# Nanobody variants against succinate dehydrogenase assembly factor 2

The target was succinate dehydrogenase assembly factor 2 from Alphaproteobacteria.

Target sequence: MAEDLSRVQRLKYRAWRRGMRECDLVLGAFADVRLVGMSDAELDAFEALMEAPDDQLWTWILGTVEPDPEFAGPMLDQVIAFGREDLS

Starting nanobody, numbered sequentially along the chain: QVQLVESGGGVVQPGRSLRLSCAASGSILFLLELGWYRQAPGKQRELVASIRVYLREINYADSVKGRFTISRDNSKNTMYLQMNSLKPEDTAVYYCYAEGYDLDDPDPTESEDYWGQGTQVTVSS

Computed backbone of the complex, before any changes:
């Protein structure tokens, strides 16, 4: 529990500080809301997703380019869905 | 092409209330900011109220704090500005604003700014 909370805080910090405004906002807000409820396996998947270059990750979030198979999966799907929740 | 349409403006006496509405004619992906701006004759357009969507922050101009409230409905298709205790100084054209990405033609390089045509609010005796 305590180690998981520390890991969650570090991942939140990283998510907010990727360097591209849109990715910072989407991933940072996602991390703030979702990471505390994740299993270790889910945290591993989120951490792996954060290795994607911002410019590519953003095109996958927007849906203009299909995700690289290395990063495609349930975690990316959740991030995309989170960003789209605020649109009609 | 997304268009924003304001409604609810009018002529009212000081101290009264108005509620402005803003609806979009399409969908904006990854909505980053929503807001209301106003422009009085001979003055520059100024921010009245804004919502930074992912940061969950609401900001108001000092001149309207405590009197105006920005909100969205549950469908998130309509944004509102509730204007209470109106003053002659609130007289202006009010513009709806949004920042995001066009659902039908997203361009990953830059977000887009969307503006309404404006609705007149006149506060006069």

All structures and binding effects described here were computed rather than measured, and may be mistaken.

## Tyr54Lys

Replacing Tyr54 in CDR2 with lysine gave a poorer predicted binder than the starting design. The tyrosine had rested against the target's helical residues Leu25, Val26, Ala29 and Gly83, and had formed a hydrogen bond to the Gly83 backbone. The lysine variant could not be placed reliably on the target. A flexible, charged side chain was probably a weak substitute for a ring on this largely nonpolar surface.

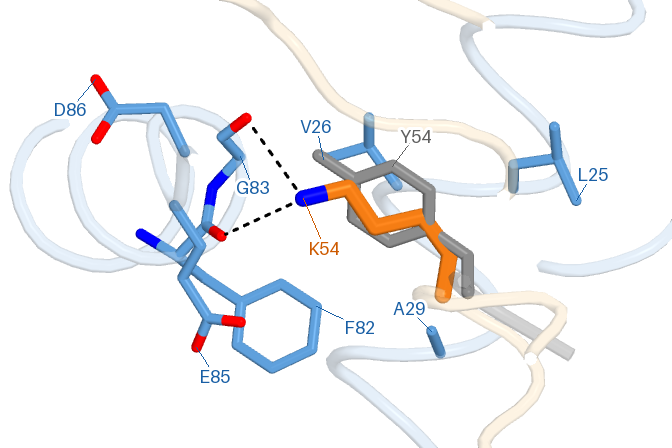
Tyr54Lys near target Leu25, Val26, Ala29 and Gly83, with the old side chain in gray, the new one in orange and target residues in blue. Here and below, any dashes link polar atoms that lie close in one sampled model; the text counts only contacts that most of the models share.

## Tyr101Leu

The Tyr101Leu variant, changed in CDR3, was a poorer predicted binder than the starting design. Tyr101 had lain against target Glu22, Trp58 and Leu62 and hydrogen-bonded to Glu22. With leucine, the binding arrangement became uncertain. Leucine is hydrophobic but smaller and not flat, so the result suggested that this site needed the broad face of an aromatic ring.

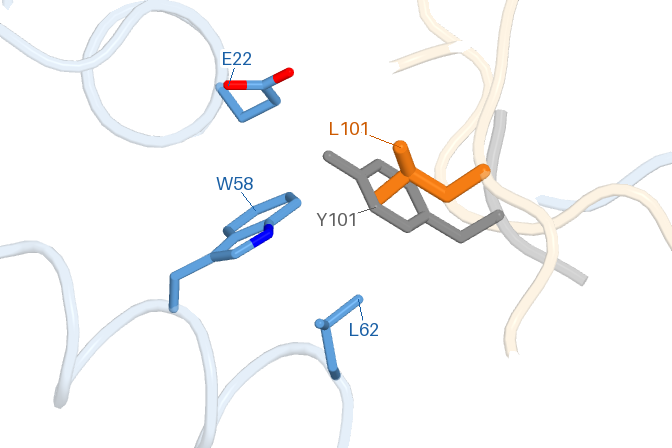
Tyr101Leu beside target Glu22, Trp58 and Leu62.

## Phe30Arg

Arginine in place of Phe30 in CDR1 made the nanobody a poorer predicted binder. The phenylalanine had nestled among target Trp58, Ile61, Leu62, Gly83 and Arg84, whereas no dependable complex emerged with arginine. Burying a positive charge among mostly hydrophobic residues, and close to another arginine, was likely to be costly.

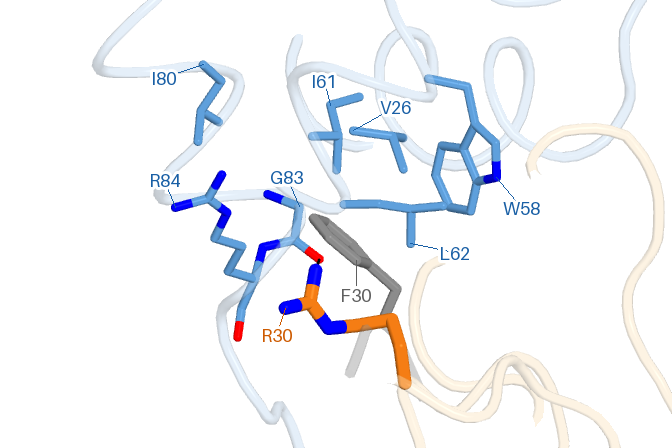
Phe30Arg among target Trp58, Ile61, Leu62, Gly83 and Arg84.

## Leu32Val

Shortening Leu32 in CDR1 to valine produced a poorer predicted binder. The leucine had only grazed target Arg21, Glu22 and Leu25, yet the variant's position on the target was uncertain. Such light contact did not readily explain the loss. The length and shape of leucine may have helped it fit between the nanobody's loops and the target helix.

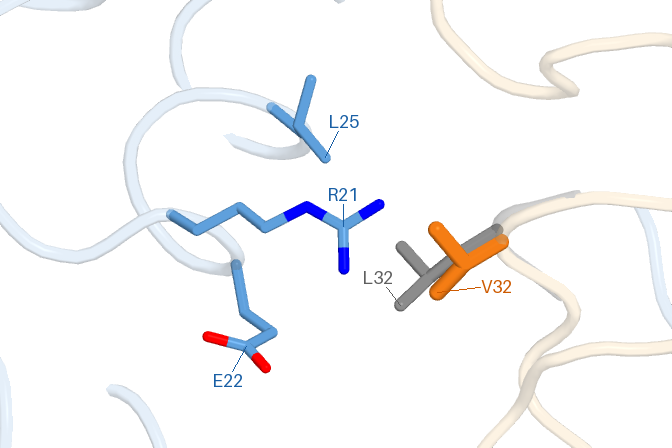
Leu32Val, laid onto the earlier design's pose, near target Arg21, Glu22 and Leu25.

## Pro108Leu

With Pro108Leu in CDR3, the nanobody was about as good a predicted binder as before. Leucine leaned on target Leu62 just as proline had. Elsewhere, the nanobody's Phe30 gained contact with target Val26, while its Leu31 and Asn77 parted from target Leu87 and Ser88, respectively. Either nonpolar residue seemed adequate at position 108, and the change was not retained.

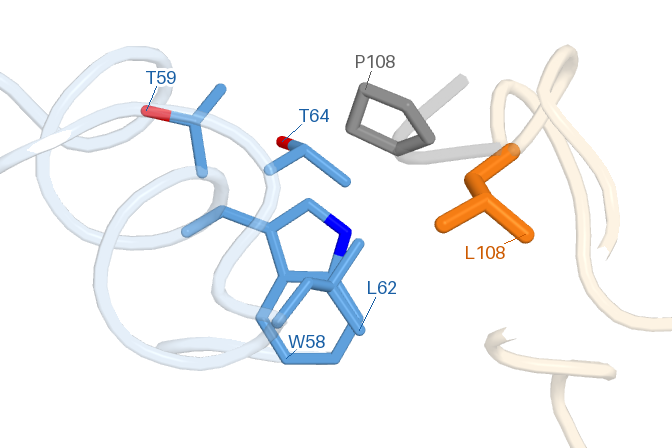
Pro108Leu near target Trp58, Thr59, Leu62 and Thr64.

## Asp107Asn

Asp107Asn, also in CDR3, yielded neither a better nor a poorer predicted binder. Neither aspartate nor asparagine made lasting contact with the target, although the nanobody's Asn77 lost its contact with target Ser88. The negative charge at position 107 appeared to matter little, and the starting sequence remained the best design so far.

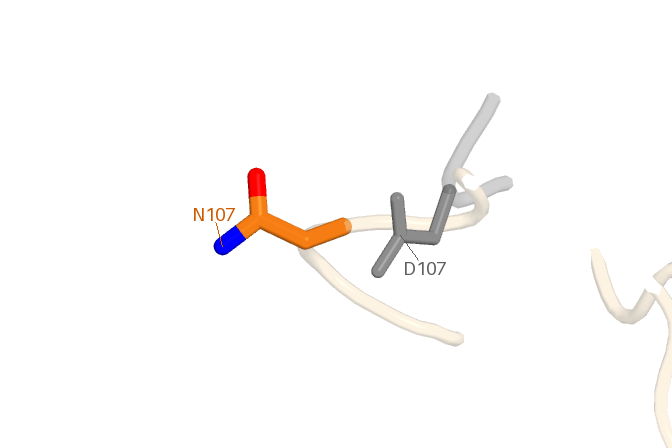
Asp107Asn, with no target residue close enough to be drawn.

## Pro108Glu

Glutamate at CDR3 position 108 gave a poorer predicted binder than the starting design. Where proline had touched target Leu62, the glutamate variant had no well-defined placement. Because leucine had been tolerated here, loss of the proline ring alone was an unlikely cause. More plausibly, a carboxylate was ill suited to the nonpolar surface next to it.

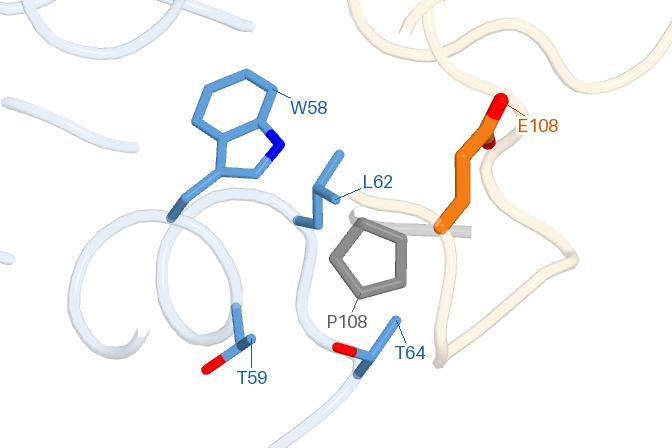
Pro108Glu, laid onto the earlier design's pose, near target Trp58, Thr59, Leu62 and Thr64.

## Ile28Pro

The Ile28Pro variant, changed in CDR1, was a better predicted binder and became the best design so far. Isoleucine had brushed target Leu87, and proline made no persistent target contact. The nanobody's Phe30 gained contact with target Val26 and left Arg84. Its Tyr54 no longer pressed against target Gly83, and its framework Arg72 lost a hydrogen bond to the target's Asp86 backbone.

These shifts did not clearly account for the gain. Proline restricts the backbone, so it may have held CDR1 in a favorable shape. Pro28 was carried into all later variants.

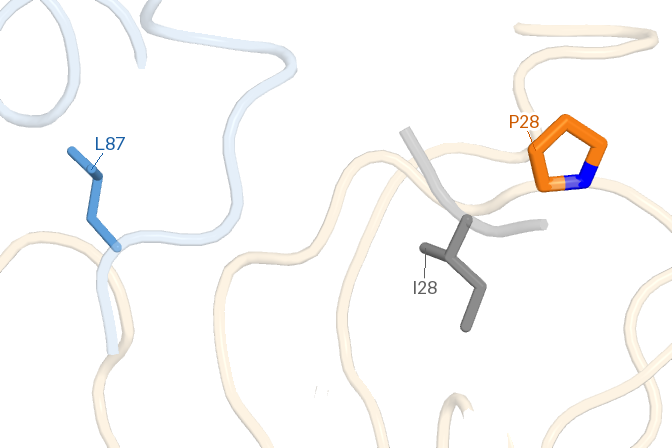
Ile28Pro near target Leu87.

## Arg56Tyr

Exchanging Arg56 in CDR2 for tyrosine gave a much poorer predicted binder than the Ile28Pro design. The arginine had made only glancing contact with target Val33, but the tyrosine variant could not be positioned with confidence. That contact did not explain so large an effect. Loss of the positive charge or a poor fit of the rigid ring could have contributed.

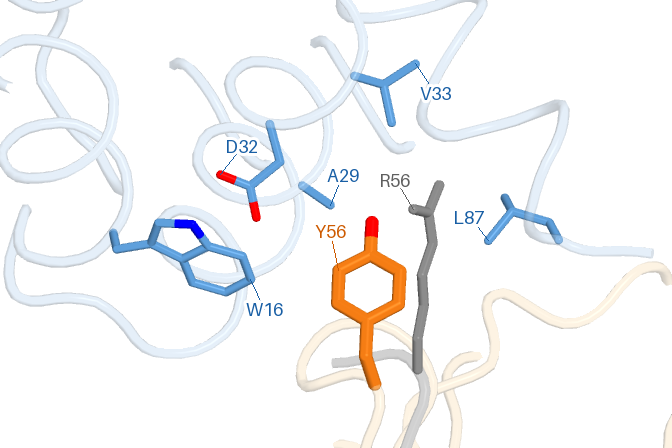
Arg56Tyr near target Trp16, Ala29, Asp32 and Val33.

## Leu55Met

A poorer predicted binder resulted from Leu55Met in CDR2. Methionine lay against the same helical target residues as leucine, Trp16 and Leu25, so the contacts offered no direct explanation. Branched leucine may have fitted this hydrophobic patch more closely, or the more flexible methionine may have been costlier to hold in place.

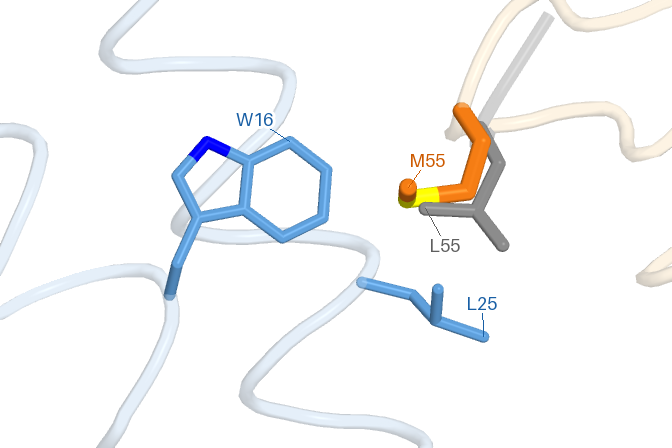
Leu55Met beside target Trp16 and Leu25.

## Leu32Glu

The Leu32Glu variant was a much poorer predicted binder than the best design so far. This CDR1 leucine had skimmed target Arg21, Glu22 and Leu25, and with glutamate no reliable binding arrangement was found. Although Arg21 might have offered a complementary charge, the carboxylate would also have approached Glu22 and nonpolar Leu25. Repulsion and loss of hydration could have added to the penalty for removing leucine.

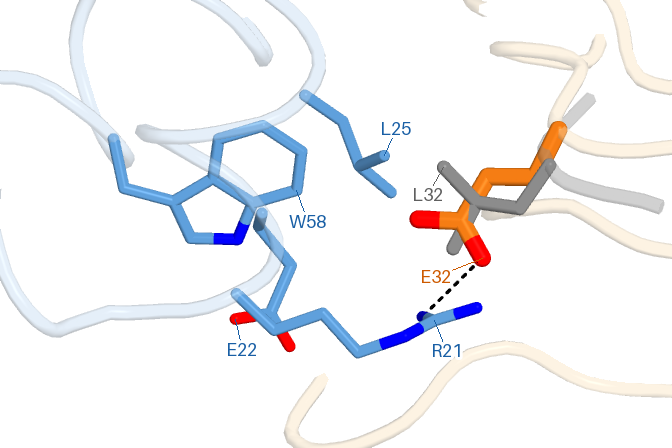
Leu32Glu near target Arg21, Glu22, Leu25 and Trp58.

## Leu32Tyr

Tyrosine at CDR1 position 32 also made a much poorer predicted binder. Leucine's light contact with target Arg21, Glu22 and Leu25 gave way to an uncertain complex, possibly because the ring was too bulky. Smaller, charged and larger replacements had all fared worse, which suggested a confined space suited to a nonpolar side chain of leucine's size.

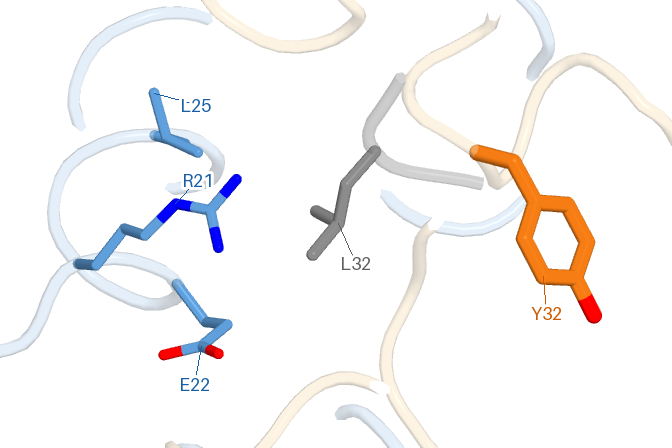
Leu32Tyr, laid onto the earlier design's pose, near target Arg21, Glu22 and Leu25.

## Phe30Val

Phe30Val in CDR1 left the nanobody a poorer predicted binder than the Ile28Pro design. Phenylalanine had reached target Val26, Trp58, Ile61, Leu62 and Gly83, whereas valine reached only Leu62. CDR3 contacts also shifted: the nanobody's Leu103 and Pro108 settled against target Leu62, its Pro106 left target Thr64, and its Pro108 backbone lost a hydrogen bond to target Trp58. Taken with Phe30Arg, this implied that the pocket needed a side chain that was both large and hydrophobic.

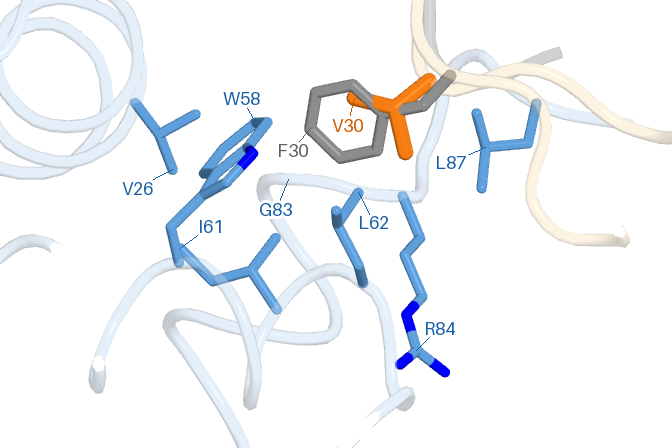
Phe30Val among target Val26, Trp58, Ile61, Leu62 and Gly83.

## Leu103Glu

Changing Leu103 in CDR3 to glutamate produced a much poorer predicted binder. Leucine had rested against target Arg84, and the glutamate variant lacked a trustworthy placement. A salt bridge might have seemed possible, but arginine also has a nonpolar stretch of side chain. Leucine may have covered that surface in a way that a strongly hydrated carboxylate could not.

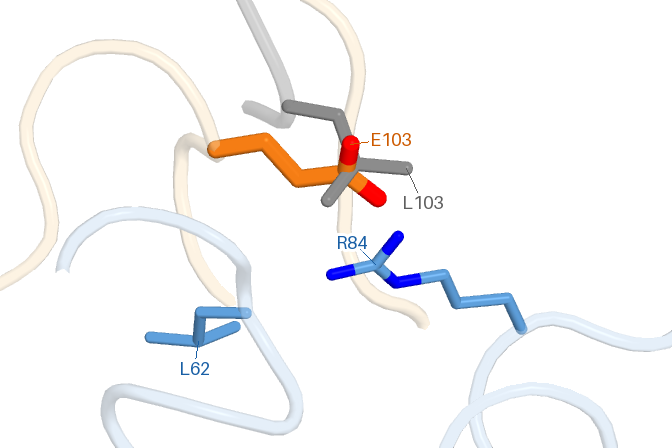
Leu103Glu near target Leu62 and Arg84.

## Tyr101Trp

Tryptophan at CDR3 position 101 gave a better predicted binder than the Ile28Pro design. It kept tyrosine's close contact with target Glu22, Trp58 and Leu62 but lacked the hydrogen bond to Glu22. Since leucine had fared worse here, aromatic surface appeared to matter more than that bond, and the larger indole ring probably covered the site more fully. Ile28Pro+Tyr101Trp became the best design so far.

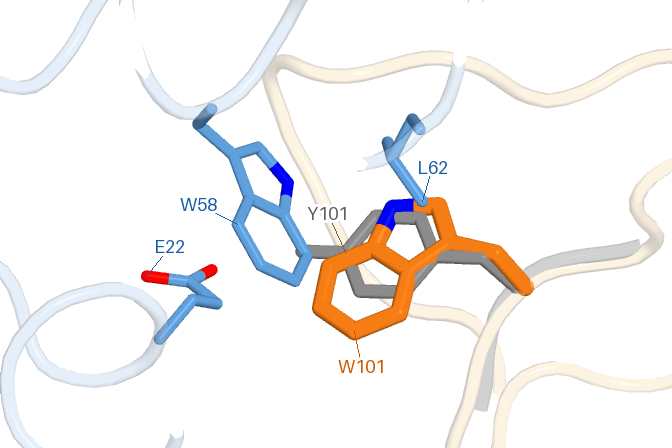
Tyr101Trp beside target Glu22, Trp58 and Leu62.

## Leu29Gln

The Leu29Gln variant was a much poorer predicted binder than Ile28Pro+Tyr101Trp. This CDR1 leucine had made no sustained target contact, while glutamine just reached target Leu87. The nanobody's Arg72 also lost a salt bridge that it had by then formed with target Asp86. These differences did not convincingly explain the size of the drop. Leu29 may instead have anchored CDR1 to the body of the nanobody, a role for which polar glutamine would be less suitable.

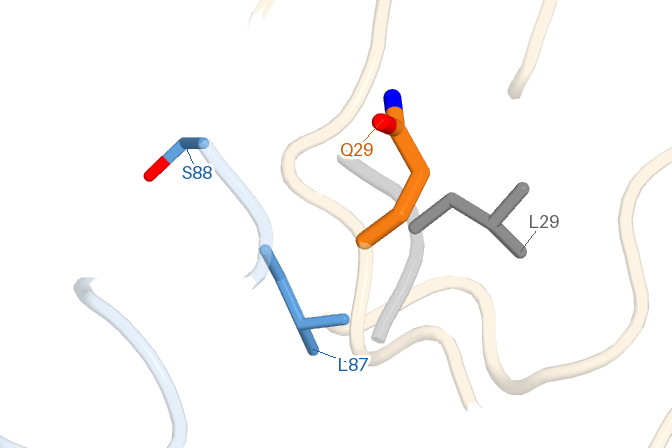
Leu29Gln near target Leu87 and Ser88.

## Val53Ile

Val53Ile in CDR2 made the nanobody a better predicted binder and was retained. Valine had lightly touched target Asp86, and isoleucine had no regular target contact. The nanobody's Phe30 gained contact with target Leu87, while the salt bridge from its Arg72 to target Asp86 and the hydrogen bond from its Pro108 backbone to target Trp58 were lost. Neither polar interaction therefore seemed essential. The benefit was probably indirect, with the extra carbon perhaps improving packing within the nanobody.

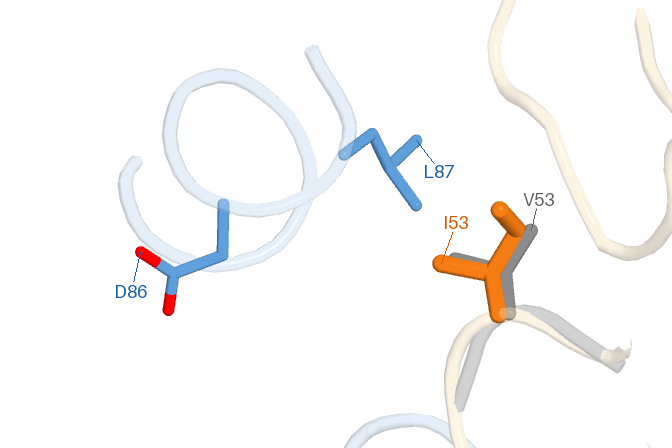
Val53Ile near target Asp86 and Leu87.

## Pro106Lys

Lysine in place of Pro106 in CDR3 gave a poorer predicted binder than Ile28Pro+Val53Ile+Tyr101Trp. Both residues lay against Thr64 in a target loop, and the nanobody's Pro108 backbone even regained its hydrogen bond to target Trp58. The contacts thus left the decline unexplained. Proline may have stiffened CDR3 in a way that lysine could not.

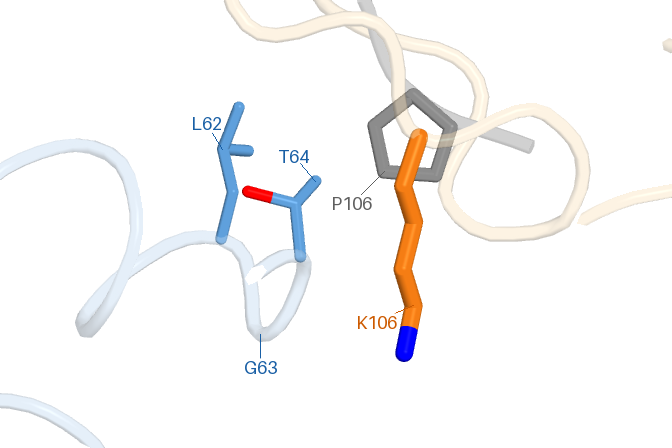
Pro106Lys near target Leu62, Gly63 and Thr64.

## Ile28Pro+Val53Ile+Tyr101Trp

The best design overall combined Ile28Pro, Val53Ile and Tyr101Trp. It was a much better predicted binder than the starting nanobody, and its interface was modelled with confidence.

Final sequence: QVQLVESGGGVVQPGRSLRLSCAASGSPLFLLELGWYRQAPGKQRELVASIRIYLREINYADSVKGRFTISRDNSKNTMYLQMNSLKPEDTAVYYCYAEGWDLDDPDPTESEDYWGQGTQVTVSS

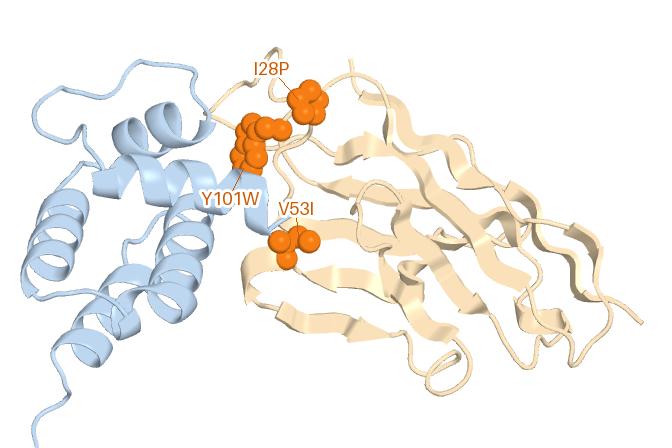
The whole final complex, with the target in pale blue, the nanobody in pale orange and the side chains that differ from the start as orange spheres.

## What the predictions favored

The predictions favored aromatic residues set against a mostly nonpolar, helical target surface. The nanobody's Phe30 occupied the pocket formed by target Val26, Trp58, Ile61, Leu62, Gly83 and Leu87. Its Tyr54 covered target Leu25, Val26, Ala29 and Phe82 and hydrogen-bonded to the Gly83 backbone. At position 101, against target Glu22, Trp58 and Leu62, tryptophan was preferred to tyrosine, and tyrosine to leucine.

Around these rings, leucine outperformed the replacements tried at nanobody position 32 (against target Leu25), position 55 (against target Trp16 and Leu25) and position 103 (against target Arg84). Pro106 and Pro108 of the nanobody met target Thr64, with Pro108 also touching Thr59. Its Glu99 formed a salt bridge with target Arg21, and its Leu31 and Lys76 touched target Leu87 and Ser88, respectively, but these positions were not varied.

Nanobody residues with little or no target contact also mattered. Pro28, Leu29 and Ile53 were favored, possibly for shaping the loops, and arginine was strongly preferred to tyrosine at position 56. The predictions argued against smaller side chains at positions 30, 32 and 101, a bulky ring at 32 and a polar residue at 29. They also disfavored the charged replacements tried at 30, 32, 54, 103, 106 and 108, even where an opposite charge lay nearby on the target.